Mutating a minibinder against a DinB family protein

The target is a DinB family protein from Chitinophagaceae, possibly a single domain of it.

Target sequence: MANDINRIVKLFADLQHGDCWIGNSFKEVLHGVDAGTAILTISGKTNSIWQLVAHITYWRTAVVNRLTGTDNPPPFLDFLLPGETNATTWNQALHDFEAAYHLLRNAIQHFNAENLDKPSPVAAQTFYELIMGCLQHDAYHLGQMMLVKKELAQ

Starting binder sequence: DDELLEYLREVKEELEENKDDKSLLRHYATFLETLDKIIPFENLPEETKEVIRDIAEIIDENLGGFTFEFISQ

Every structure and outcome described here is a computational prediction, not a measurement.

After Y28E, how well does the binder bind?

Result: Probably far less well than the starting design, our baseline. Binder Y28, in helix 2, rests against target H95, and with glutamate there no reliable binding pose emerges. Exchanging a large aromatic ring for a negative charge may disturb packing at the interface or within the binder.

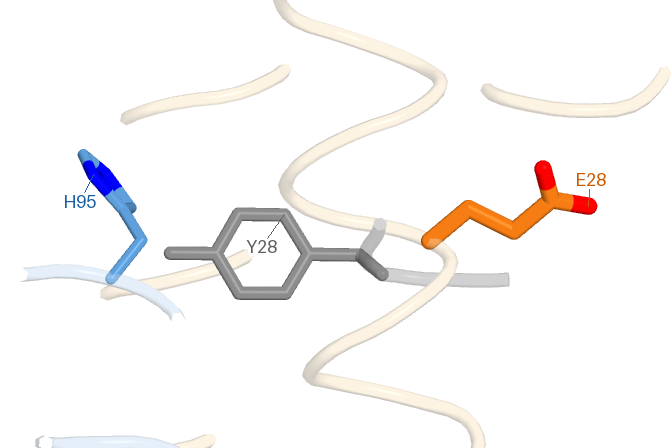
Y28E overlaid on the baseline pose near target H95, with the old side chain gray, the new one orange and target residues blue. Dashes in these pictures mark polar contacts in a single prediction; some don't hold up in repeat predictions, and the text doesn't count them.

Is the interaction with the target likely to be reinforced by L35I?

Result: No, it is likely to be severely undermined. Binder L35, in helix 2, lies against target L103, while the mutant cannot be placed with confidence. Isoleucine is similarly hydrophobic but branches closer to the backbone, so shape seems to matter here.

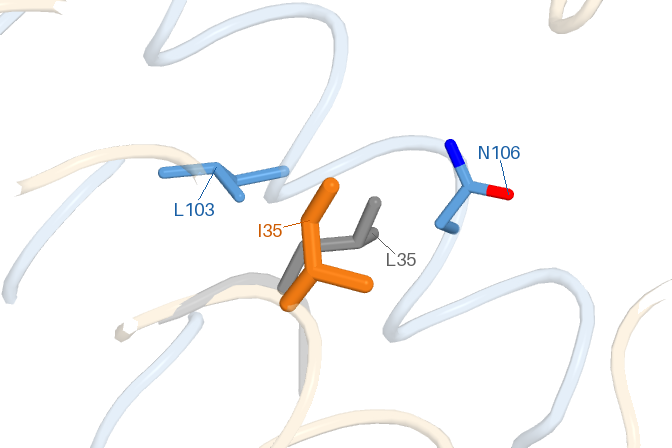
L35I overlaid on the baseline pose, with target L103 and N106.

Could L24K weaken the interaction?

Result: Unlikely; it should stay similar. Binder L24, early in helix 2, contacts target H95, whereas lysine lies against target Q92 and hydrogen-bonds to it. Binder Y7 gains contact with target A99, while binder H27 and Y28 lose their packing against H95 and binder E3 its packing against target Y101. Gains and losses appear to cancel, and the baseline stays.

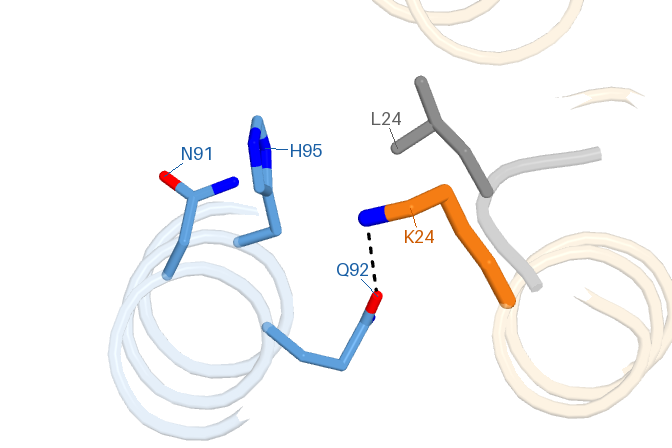
L24K with target N91, Q92 and H95.

How well does the binder bind after L4I+Y7L?

Result: Probably much less well, with no dependable pose. In helix 1, binder L4 only grazes target R105 and N106, while Y7 sits against target E98 and H102. Losing the broad tyrosine ring is a plausible cause, but the two mutations cannot be judged separately.

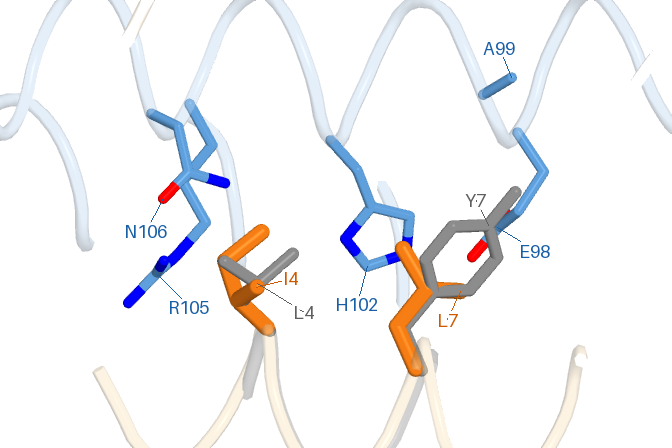
L4I+Y7L overlaid on the baseline pose, with target E98, A99, H102, R105 and N106.

Is E3Y+I38Y likely to reinforce the interaction?

Result: No, it likely undermines it badly, and the binder's placement becomes uncertain. Binder E3, in helix 1, forms a salt bridge with target R105 and a hydrogen bond with Y101, and packs against both and H102. Binder I38, in helix 2, nestles among target V64, L103, N106 and A107. Tyrosine removes the charge at one site and may crowd the other; either could be responsible.

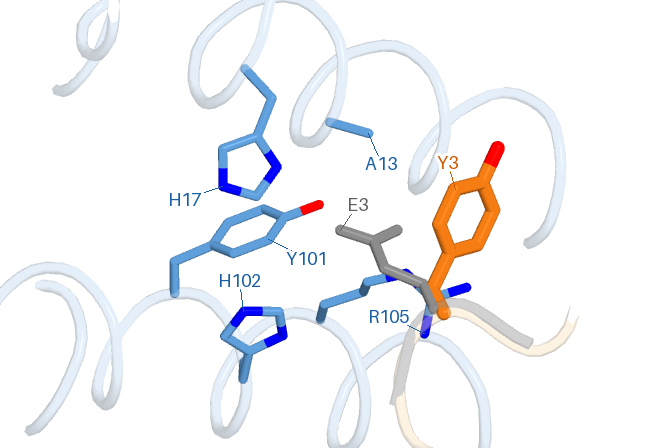
E3Y overlaid on the baseline pose, with target A13, H17, Y101, H102 and R105.

Could E3R weaken the interaction?

Result: Yes, it likely weakens it greatly. Arginine makes neither the salt bridge to target R105 nor the hydrogen bond to Y101, and only brushes H102 and R105. A positive charge now faces another positive charge, which suggests that binder position 3 needs its acidic group.

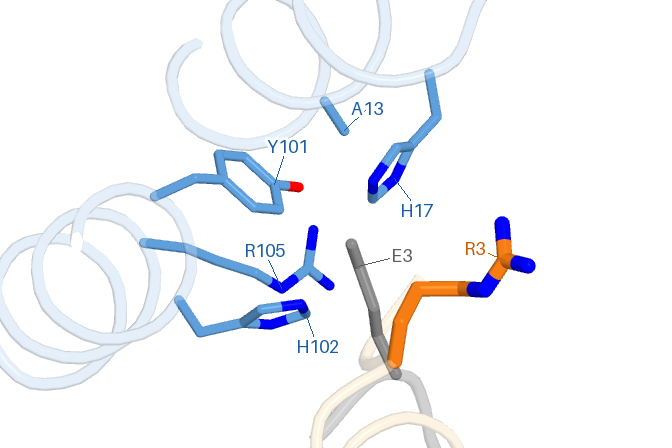
E3R with target A13, H17, Y101, H102 and R105.

After V11I, how well does the binder bind?

Result: Probably better than before. Neither valine nor isoleucine at this helix 1 position touches the target consistently, so contacts do not explain the gain. The extra carbon may improve the binder's internal packing. This candidate becomes the baseline.

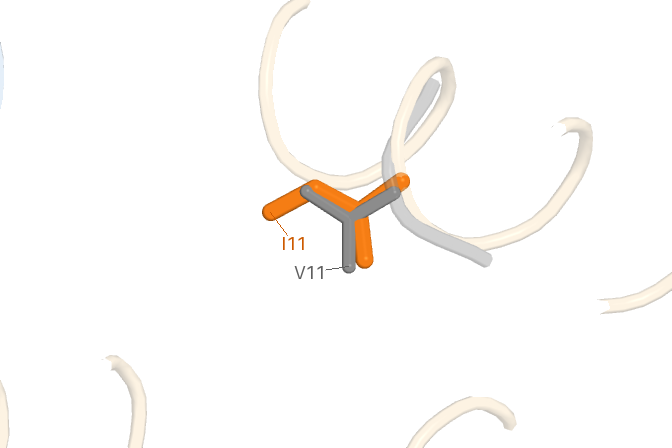
V11I, with no target residue near enough to draw.

Is the interaction likely to be reinforced by T34M?

Result: No, it is likely left about as it is. Threonine and methionine at this helix 2 position both lean on target L103. The longer, more hydrophobic side chain finds no new partner, and the baseline is unchanged.

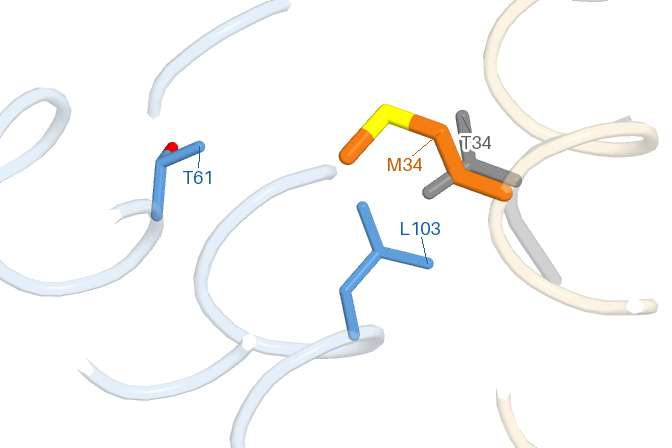
T34M with target T61 and L103.

Could R9Q weaken the interaction?

Result: Unlikely; it should stay similar. Binder position 9, in helix 1, makes no lasting target contact with either residue, so its charge seems to matter little. The baseline keeps arginine.

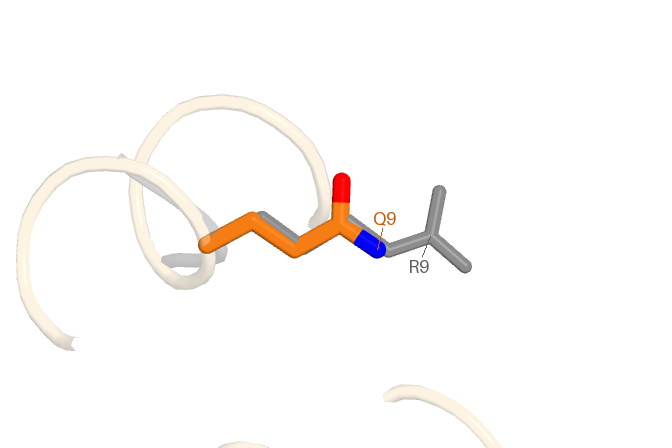
R9Q, with no target residue close enough to show.

With L35K, how well does the binder bind?

Result: Probably far less well. In this baseline, binder L35 touches target L103 and N106, while lysine keeps only N106. A charged side chain is a poor neighbour for leucine, but L35I fails too, so the position seems to need leucine's shape as well as its hydrophobicity.

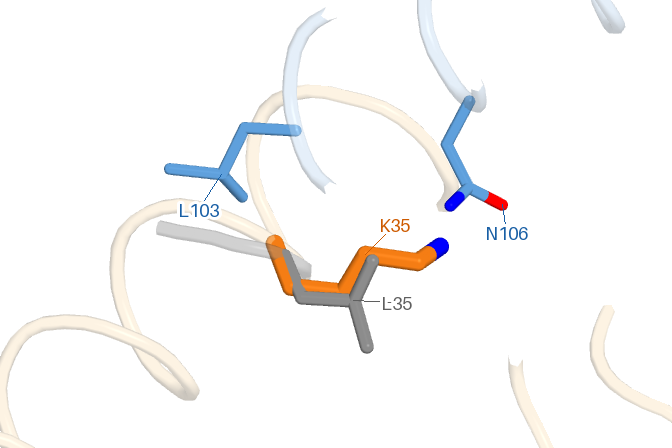
L35K with target L103 and N106.

Is the interaction likely to be reinforced by L4V+L24Y?

Result: No, it is likely to suffer heavily, and no trustworthy pose is found. Binder L4 hardly reaches target R105 and N106, and L24 lies against target H95. Position 24 accepts flexible lysine, but a rigid ring may not fit. Alternatively, L4 may support the binder's fold, since both candidates that replace it fare poorly. Neither explanation is tested on its own.

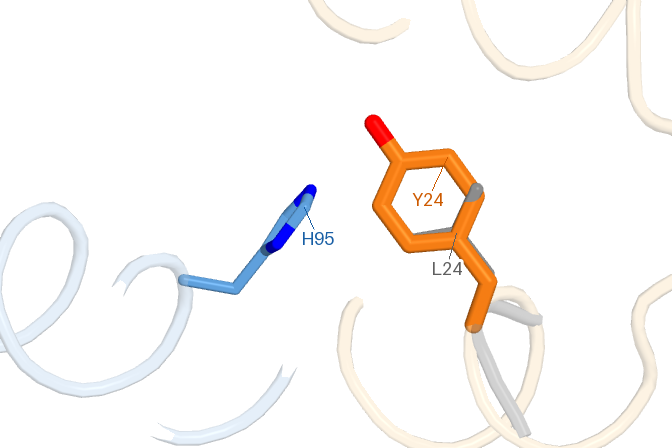
L24Y overlaid on the baseline pose beside target H95.

Could H27T+T34M weaken the interaction?

Result: Unlikely; it should strengthen it. Binder H27, in helix 2, lies against target H95 and D96 and hydrogen-bonds to D96. The smaller threonine gives up that packing but hydrogen-bonds to both Q92 and D96. Binder M34 now reaches target V64 as well as L103, and binder Y7 gains packing and a hydrogen bond to the backbone of target A99. Binder S23 trades its hydrogen bond to Q92 for packing, while E3 stops packing against target Y101, and Y28 against H95.

Since T34M alone makes little difference, H27T seems necessary for the gain, perhaps by letting the helices settle differently, though it may need methionine's help. Both mutations join V11I in the baseline.

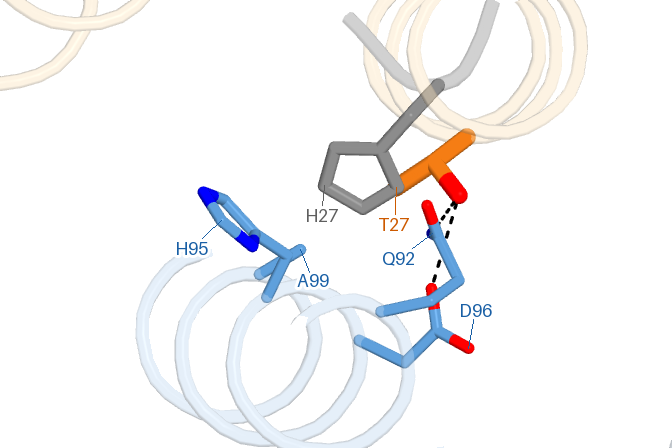
H27T with target Q92, H95, D96 and A99.

After L24V+I71V, how well does the binder bind?

Result: Probably less well than before. Binder V24 keeps leucine's backbone-mediated hydrogen bond with target Q92 but no longer reaches H95. Binder T27 and Y28 pick up contact with H95, while M34 loses target V64. Binder position 71, in a loop, has no regular target contact either way. Valine may be too short at 24, where long lysine is tolerated, but I71V could also contribute. The baseline stands.

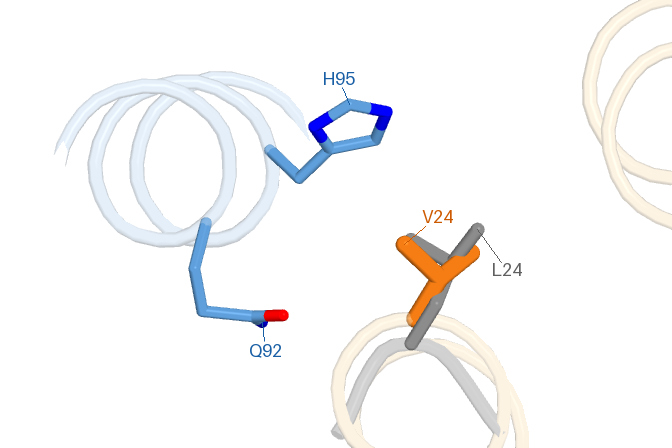
L24V with target Q92 and H95.

Is F31W+I38A likely to reinforce the interaction?

Result: No, it likely undermines it severely, leaving no credible pose. In helix 2, binder F31 fits against target A99, H102 and L103, and I38 against L103, N106 and A107. Tryptophan may overfill one site and alanine leave a gap at the other, but their effects cannot be separated.

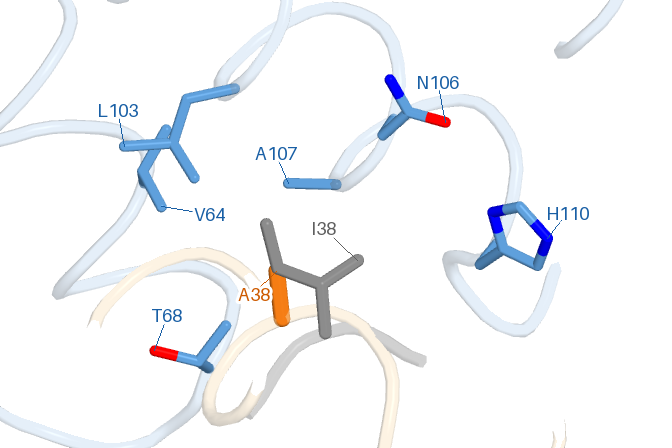
I38A with target V64, T68, L103, N106, A107 and H110.

Could S72N weaken the interaction?

Result: Unlikely; it should stay similar. This swaps one small polar residue for another in the binder's C-terminal loop, and neither maintains contact with the target. Serine stays in the baseline.

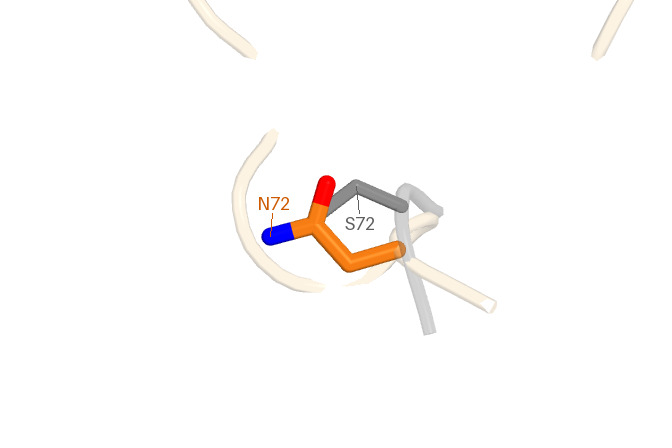
S72N, with no target residue near enough to draw.

After R9Q on the present baseline, how well does the binder bind?

Result: Probably about as well as before. Binder position 9 again has no persistent target contact. Binder L4 gains contact with target N106, and binder I38 with target V64, without a clear benefit, so the mutation is not kept.

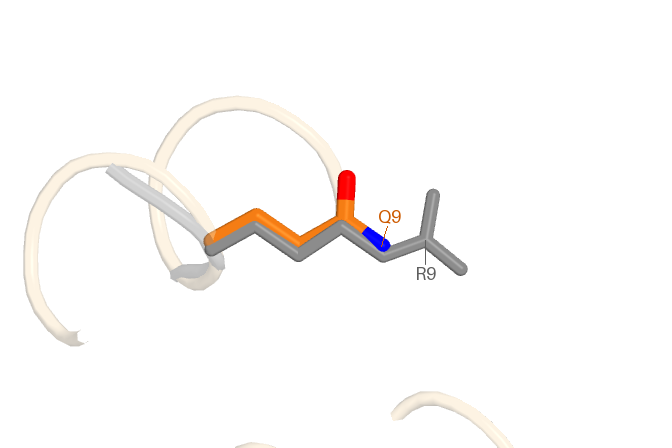
R9Q, with no target residue close enough to show.

The best design overall is V11I+H27T+T34M. It has a confidently modelled interface and is predicted to bind far better than the starting design.

Final binder sequence: DDELLEYLREIKEELEENKDDKSLLRTYATFLEMLDKIIPFENLPEETKEVIRDIAEIIDENLGGFTFEFISQ

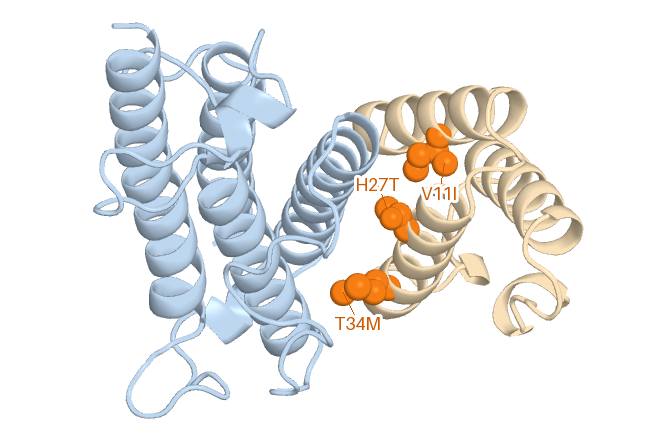
The whole final complex, with the target pale blue, the binder pale orange and side chains that differ from the start as orange spheres.

Against this target, the predictions favor a hydrophobic face on binder helix 2, flanked by polar contacts. Binder F31, M34 and I38 surround target L103, and L35 and I39 meet target N106, with I39 also reaching H110. Leucine is favored at 35, although its direct contacts do not fully explain why. Phenylalanine at 31 and isoleucine at 38 are the safer choices, on evidence from paired mutations only.

On one flank, the predictions favor an acidic binder residue at 3, which joins binder D1 in pairing with target R105, and the aromatic Y7 against target E98, A99 and H102. On the other, they favor a small hydrogen-bonding threonine at 27 facing target Q92 and D96, accompanied by methionine at 34. Nearby, binder E14 hydrogen-bonds to target H95, and leucine or lysine suits position 24. Isoleucine at 11 helps without steady target contact, while the swaps at 9 and 72 matter little.

The predictions argue against a positive charge at binder position 3, glutamate at 28, and lysine or isoleucine at 35. Less certainly, they also discourage replacing L4 or Y7, placing tyrosine or valine at 24, and making large size changes at 31 and 38.